A leucine on a loop of the target, an archaeal GRAM domain-containing protein, offers its greasy side chain to two helices of a 94-residue minibinder. All structures and outcomes here are computed, not measured: each effect comes from comparing predicted interfaces.

Target sequence: MAKEVQKDPVLGEIKGKMPLYKNGLDMSGDIILCEEGLIVRAEGNTLKVPFRYVQMLEKASDMPLGKVGVEFEAYDQMGEKHYFSFGMSEQHFKTLKKAIGK

Starting binder: NKKAKRRRELARELEKELKFLESLYKEAKELYGGPGSSKKARKLVKQLKKLAKKAKAALERYKADPDIDDDSLYDEVAAISQDFSGAYLEAQMQ

A model of the two together, with the target as the first chain:
């Protein structure tokens, strides 16, 4: 019954999941932090992004209860640019920003 | 009437946050709270429960006492939510 390490075949070991918010504090998706990148599940899409493909991860606003509004931009491996706007815990945002190196 | 509207709005936002914290706690309990998980992970799951309970208690005090300061309540629940977020992620990293 020991827990197995979960791994994405492209992005490596799964480190943790961070909930996302939309329209105030309504939960809407998540970001899965992996060893080599992110799995972003937002706005009905799933995007696998190596860290180097992240073009923007910026705080755009304050939100209630220790959350921040975030703007995220990344290229996929086909060269298409994706943009998402969401809320997340400020602590999770700081962790994510450190992981990406921005 | 403006004050009463602001208090209802704050209470509504706090109830959303509480519902969210409780759902995350239930998820974490199922995934990391059992005997197959590390001692540290189980301890973190217990901390999540205590934090959610603390936030609920703060909201109930606010509802029962019209003299409780809105900013003080907001700051208290915001701090609890940040602690919860940290523990939630750390439990997953165990």
């Amino acid at each position: 019954m020991a827990k197995e390490v979960q791994k994405d075949p492209v992005l490596g070991e799964i480190k943790g999941k961070m909930p996302l918010y939309k329209n105030g504090l309504d939960m809407s998706g998540d970001i899965i932090l992996c060893e080599e990148g992110l799995i972003v599940r937002a706005e009905g899409n799933t995007l696998k992004v190596p860290f180097r493909y992240v073009q923007m991860l910026e705080k755009a606003s304050d939100m209630p209860l220790g959350k921040v509004g975030v703007e995220f931009e990344a290229y996929d491996q086909m060269g298409e640019k994706h943009y998402f706007s969401f809320g997340m815990s400020e602590q999770h945002f700081k962790t994510l920003k450190k992981a990406i190196g921005k | 009437n403006k004050k009463a509207k602001r208090r209802r709005e704050l209470a509504r936002e706090l109830e959303k946050e509480l519902k969210f914290l409780e759902s995350l706690y239930k998820e974490a309990k199922e995934l990391y709270g059992g005997p197959g998980s590390s001692k540290k992970a189980r301890k973190l799951v217990k901390q999540l429960k205590k934090l959610a309970k603390k936030a609920k208690a703060a909201l109930e005090r606010y509802k029962a006492d019209p003299d409780i300061d809105d900013d003080s309540l907001y700051d208290e629940v915001a701090a609890i939510s940040q602690d919860f977020s940290g523990a939630y992620l750390e439990a997953q990293m165990q």

That leucine is the target's L65. At the start, the binder's L14 and E17 on helix 1 meet it, as do Y74, V77 and A78 on helix 3. Elsewhere, helix 1 lies across the target's P19, Y21 and M27, and helix 3 reaches its H92. Every substitution is made in the binder, on the best design so far, called the running best.

## Variant 1: position 85

If S85→M is made in helix 3, is the predicted binding stronger or weaker?

Result: Stronger. Serine hydrogen-bonds to the target's S89 and rests against H92. Methionine gives up the bond to S89 but lies against both residues, keeping a backbone hydrogen bond to H92. Its long, flexible side chain probably covers this surface well enough to repay the lost bond. S85→M is carried forward.

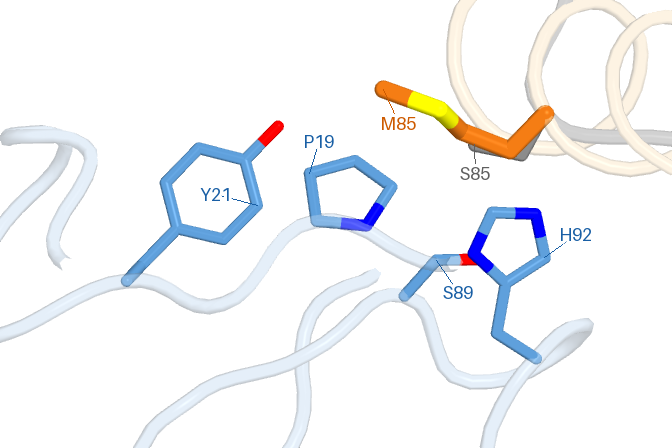
S85→M near the target's P19, Y21, S89 and H92, with the old side chain gray, the new one orange and target residues blue. In every panel, a dashed line is a polar contact in that particular model; only those that persist from model to model count as bonds in the text.

## Variant 2: position 78

With A78→S in helix 3, is predicted binding increased, decreased or unchanged?

Result: Essentially unchanged. Serine keeps alanine's contact with the target's L65 and adds a hydrogen bond to its backbone. The bond may only offset the cost of taking a hydroxyl out of water. A78 stays.

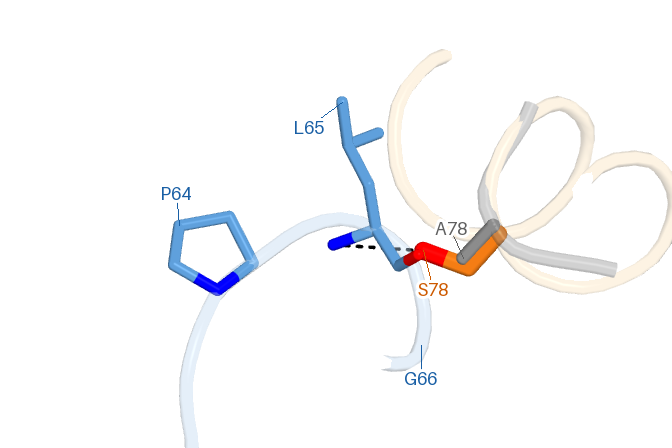
A78→S beside the target's P64, L65 and G66.

## Variant 3: position 82

Claim: the Q82→W variant, altered in helix 3, and the running best are predicted to bind about equally. True or false?

Result: False; the variant is predicted to bind far worse. Glutamine sits against the target's G66, while with tryptophan the binder has no reliable placement. A rigid double ring may be too bulky so close to the loop's backbone. Q82 stays.

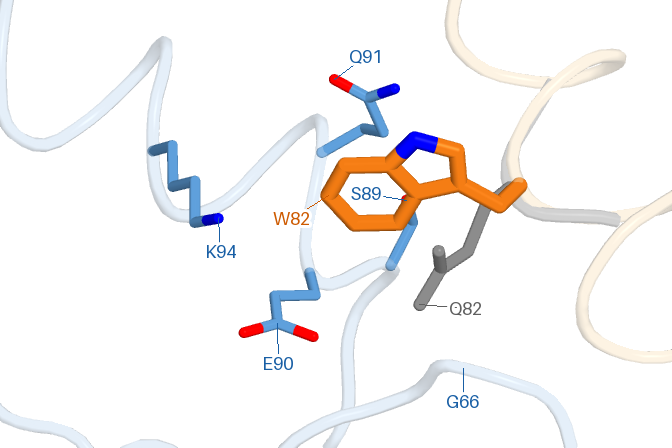
Q82→W laid onto the earlier design's pose, near the target's G66, S89, E90 and Q91.

## Variant 4: position 20

Where does the F20→E variant, altered in helix 1, land relative to the running best?

Result: Above it in predicted binding. Phenylalanine touches the target's P19, Y21 and M27, whereas glutamate in this model touches only M27. The contacts do not explain the gain, which cautions against judging a side chain by how much it touches. F20→E is carried forward.

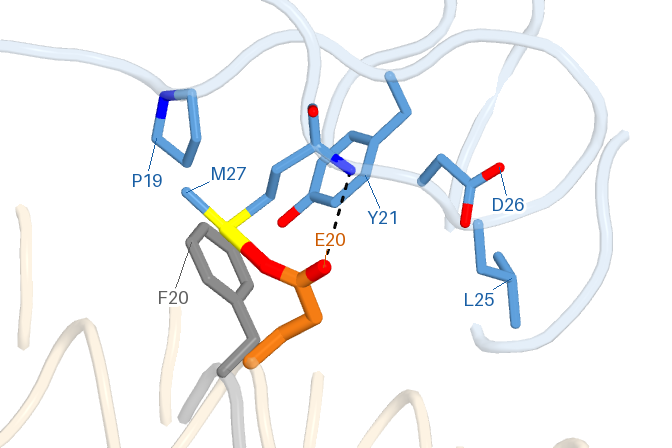
F20→E among the target's P19, Y21, L25, D26 and M27.

## Variant 5: position 74

Does Y74→V in helix 3 retain, exceed or fall short of the running best's predicted binding?

Result: It retains it. Tyrosine lies against the target's P64 and L65 and hydrogen-bonds to the L65 backbone. Valine merely grazes L65, so tyrosine's extra contacts appear to bring little net benefit. The substitution is not adopted.

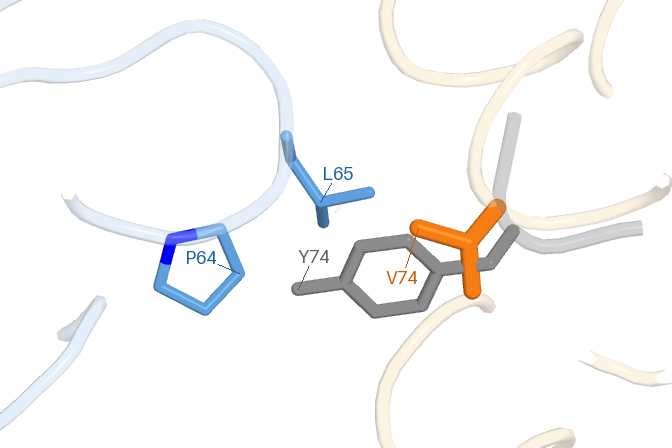
Y74→V beside the target's P64 and L65.

## Variant 6: position 14

Would L14→M in helix 1 be expected to bind more weakly than the running best, or more strongly?

Result: Probably neither; the two are roughly equal. Both side chains nestle against the target's L65. Similar in size and nonpolar, they seem to serve equally well. L14 stays.

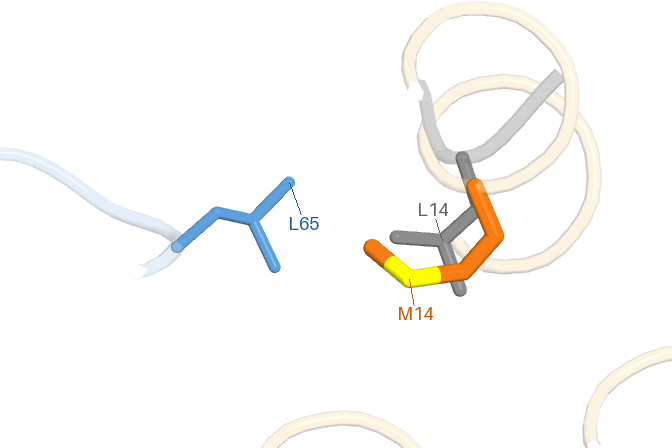
L14→M next to the target's L65.

## Variant 7: position 20

If E20→W is made in helix 1, is the predicted binding stronger or weaker?

Result: Neither; it is comparable to before. Tryptophan keeps glutamate's contact with the target's M27, adds one with D26 and hydrogen-bonds to the L25 backbone. The binder's S81 also bonds to the target's K67, as it does in the starting design. Since this large ring matches glutamate, bulk alone is unlikely to be phenylalanine's drawback. E20 stays.

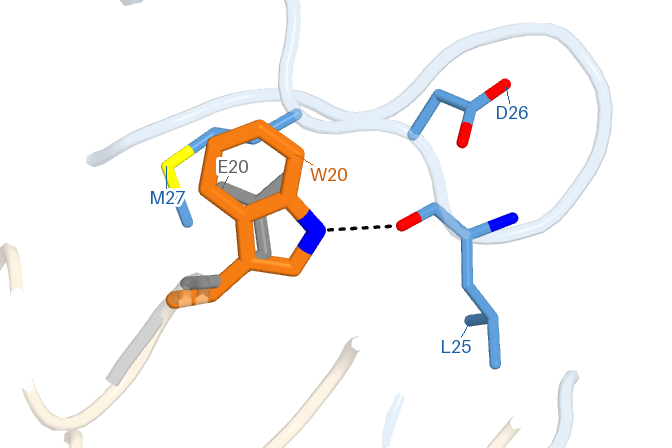
E20→W near the target's L25, D26 and M27.

## Variant 8: position 74

With Y74→H in helix 3, is predicted binding increased, decreased or unchanged?

Result: Increased. Histidine repeats tyrosine's contacts with the target's P64 and L65, including the hydrogen bond to the L65 backbone. Elsewhere, the binder's K16 now touches the target's L25. The smaller ring may make the same bond with an easier fit, which valine's side chain cannot make at all, but the contacts do not settle the cause. Y74→H is carried forward.

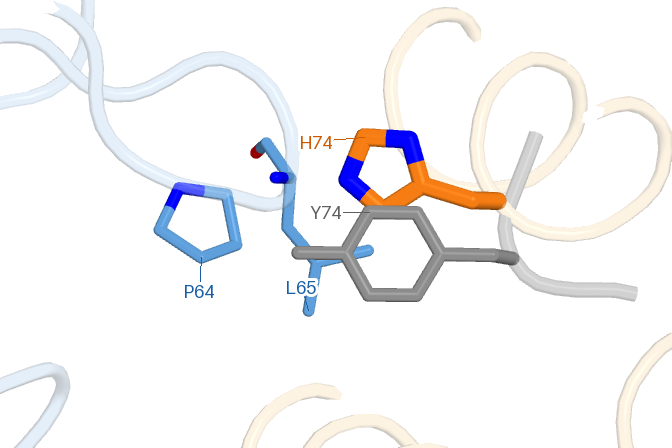
Y74→H beside the target's P64 and L65.

## Variant 9: position 2

Claim: the K2→A variant, altered at the start of helix 1, and the running best are predicted to bind about equally. True or false?

Result: True. Neither lysine nor alanine makes lasting contact with the target, which probably explains why removing this charge matters so little. K2 stays.

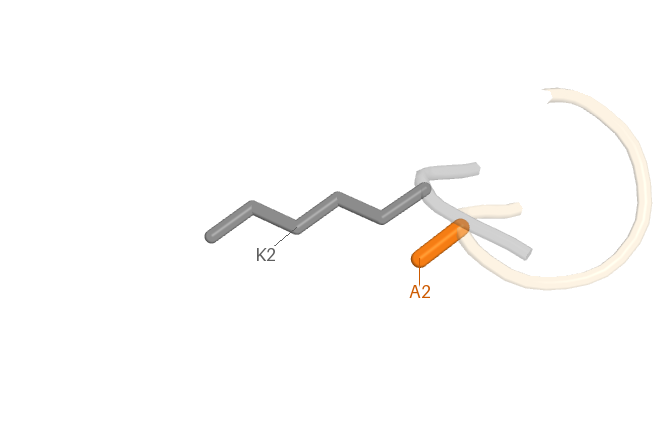
K2→A, with no target residue close enough to be drawn.

## Variant 10: position 82

Where does the Q82→N variant, altered in helix 3, land relative to the running best?

Result: Below it in predicted binding. In the running best, glutamine rests on the target's G66 and also hydrogen-bonds to E90. Asparagine, one carbon shorter, instead bonds to the backbone of G66, E90 and Q91. Those bonds may not make up for the lost reach and packing. Q82 stays.

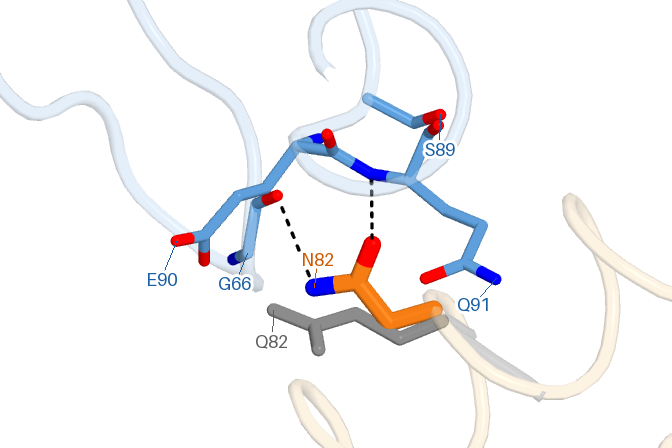
Q82→N among the target's G66, S89, E90 and Q91.

## Variant 11: position 17

Does E17→R in helix 1 retain, exceed or fall short of the running best's predicted binding?

Result: It falls far short. Glutamate lies against the target's L65 and forms a salt bridge with K67. With arginine, no dependable binding arrangement emerges. The likely cause is that a longer, positive side chain now faces the lysine, turning attraction into repulsion. E17 stays.

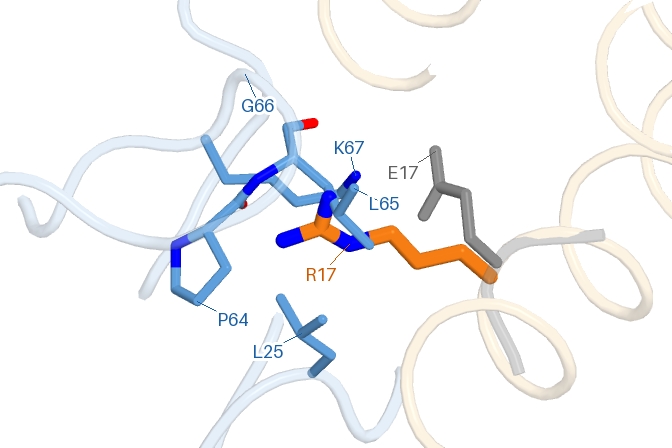
E17→R laid onto the earlier design's pose, near the target's L25, L65 and K67.

## Variant 12: position 31

Would L31→F in helix 1 be expected to bind more weakly than the running best, or more strongly?

Result: Probably neither; they come out about level. Neither side chain stays in touch with the target, so the added ring appears to offer the interface nothing. L31 stays.

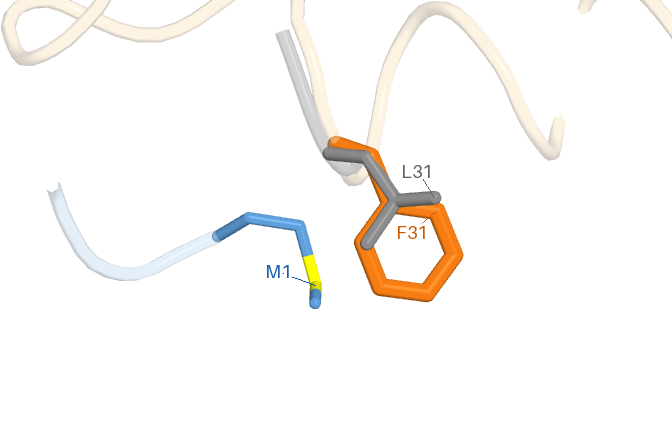
L31→F with the target's M1 nearby.

## Variant 13: position 82

If Q82→V is made in helix 3, is the predicted binding stronger or weaker?

Result: Far weaker. Glutamine's contacts with the target's G66 and E90 give way to a complex whose arrangement is uncertain. Valine is short, branched and unable to hydrogen-bond through its side chain, and it also favors helices less. Alongside tryptophan and asparagine, it suggests a need for a slender side chain with a polar tip at the right distance. Q82 stays.

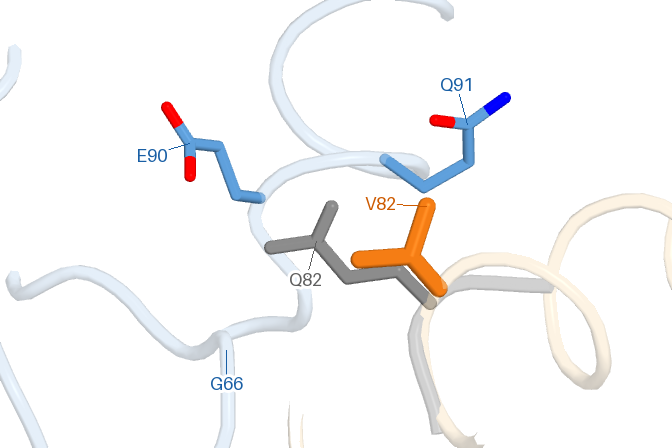
Q82→V laid onto the earlier design's pose, near the target's G66, E90 and Q91.

## Variant 14: position 24

With L24→A in helix 1, is predicted binding increased, decreased or unchanged?

Result: Greatly decreased. In the running best, leucine only brushes the target's P19, yet with alanine the binder cannot be placed with confidence. So light a contact does not explain the loss. Leucine may help hold the binder's own helices in position. L24 stays.

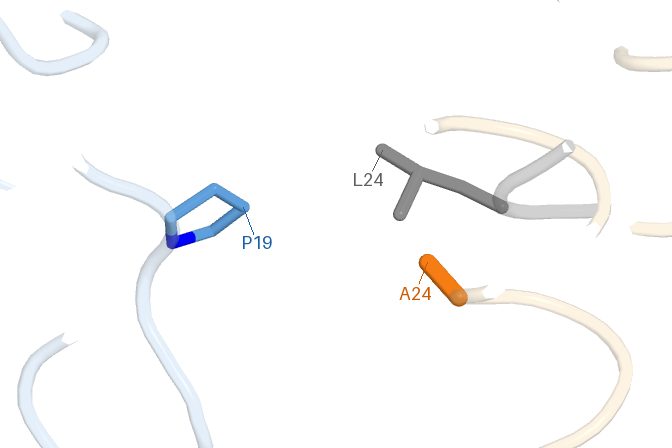
L24→A next to the target's P19.

## Variant 15: position 82

Claim: the Q82→E variant, altered in helix 3, and the running best are predicted to bind about equally. True or false?

Result: True. Glutamate keeps glutamine's contact with the target's G66, lies against E90 and Q91, and hydrogen-bonds to their backbone and to S89. It also brings a negative charge close to that of E90, which may cancel the benefit. Matching glutamine's length and shape seems to be what makes it acceptable. Q82 stays.

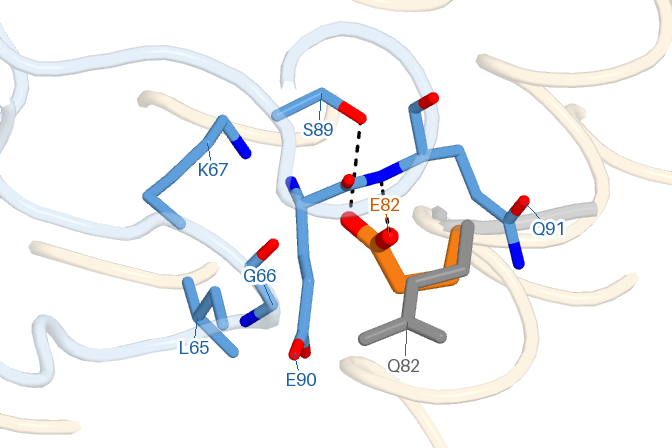
Q82→E among the target's G66, S89, E90 and Q91.

## Variant 16: position 20

Where does the E20→D variant, altered in helix 1, land relative to the running best?

Result: On par in predicted binding. In the current model, glutamate touches the target's Y21 and M27 and hydrogen-bonds to Y21. The shorter aspartate keeps only M27. The binder's L24 gains contact with M27 too, while its K16 loses the target's L25 and its Q82 loses the bond to E90. The Y21 bond thus looks dispensable. E20 stays.

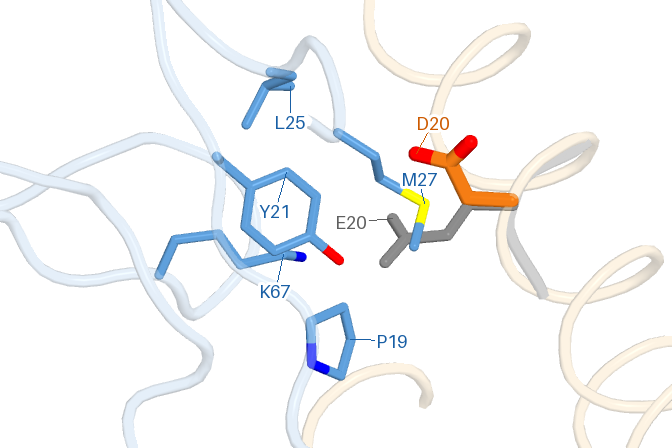
E20→D near the target's P19, Y21 and M27.

## Variant 17: position 36

Does G36→D, in a binder loop, retain, exceed or fall short of the running best's predicted binding?

Result: It retains it. Glycine hardly reaches the target's K3, while aspartate forms a salt bridge with it and touches the target's A2. An ion pair near the end of a chain probably competes with water and adds little. G36 stays.

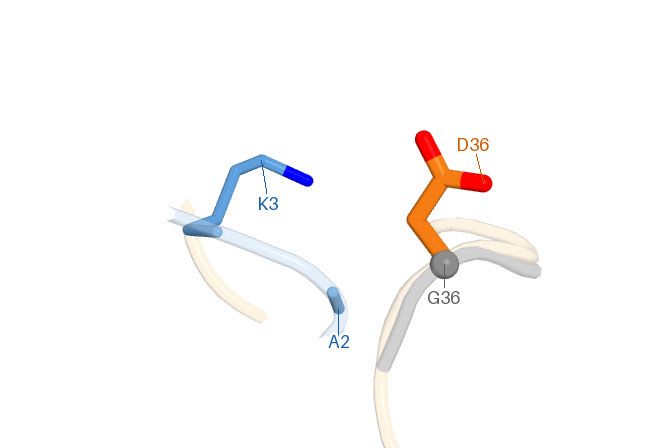
G36→D beside the target's A2 and K3.

## Variant 18: position 13

Would E13→S in helix 1 be expected to bind more weakly than the running best, or more strongly?

Result: Probably neither; there is little between them. Glutamate lies against the target's L25, while serine just skims L65. The binder's K16 gains a hydrogen bond to the target's G24 backbone, and its L24 settles against P19, perhaps compensating. E13 stays.

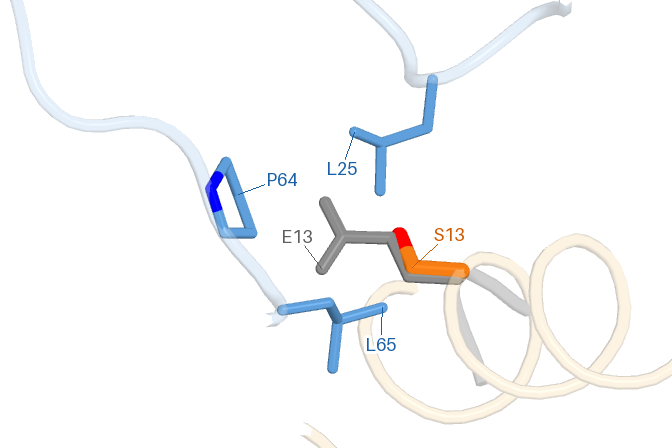
E13→S near the target's L25, P64 and L65.

## What the target wants

The overall best design is variant 8, which combines S85→M, F20→E and Y74→H and is predicted to bind far better than the start, with a confidently modelled interface.

Final binder: NKKAKRRRELARELEKELKELESLYKEAKELYGGPGSSKKARKLVKQLKKLAKKAKAALERYKADPDIDDDSLHDEVAAISQDFMGAYLEAQMQ

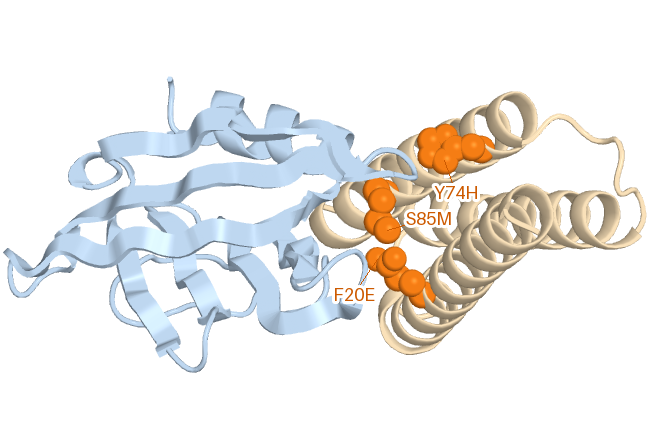
The whole final complex, with the target pale blue, the binder pale orange and the side chains that differ from the start as orange spheres.

The predictions favor a binder that surrounds the target's L65 with nonpolar surface from L14, V77 and A78, tolerating methionine at 14 and serine at 78. Histidine is the best residue tried at 74, where it bonds to the loop's backbone. Beside the loop, they favor glutamate at 17 to pair with the target's K67, and glutamine or glutamate at 82 to lie over its G66.

Further along, methionine beats serine at 85, against the target's S89 and H92. Position 20, facing the target's M27, takes glutamate, aspartate or tryptophan about equally, and leucine at 24 is worth keeping despite its light contact. The binder's K16 and E27 form salt bridges with the target's D26 and K17, and its L89 and Q92 cover the strand around the target's G16, though none of these four is tested by substitution.

The predictions argue against arginine at 17, alanine at 24, phenylalanine at 20, and bulky or short side chains at 82. The changes tried at 2, 13, 31 and 36 make little difference, and an extra hydrogen bond or salt bridge is not enough by itself to improve predicted binding.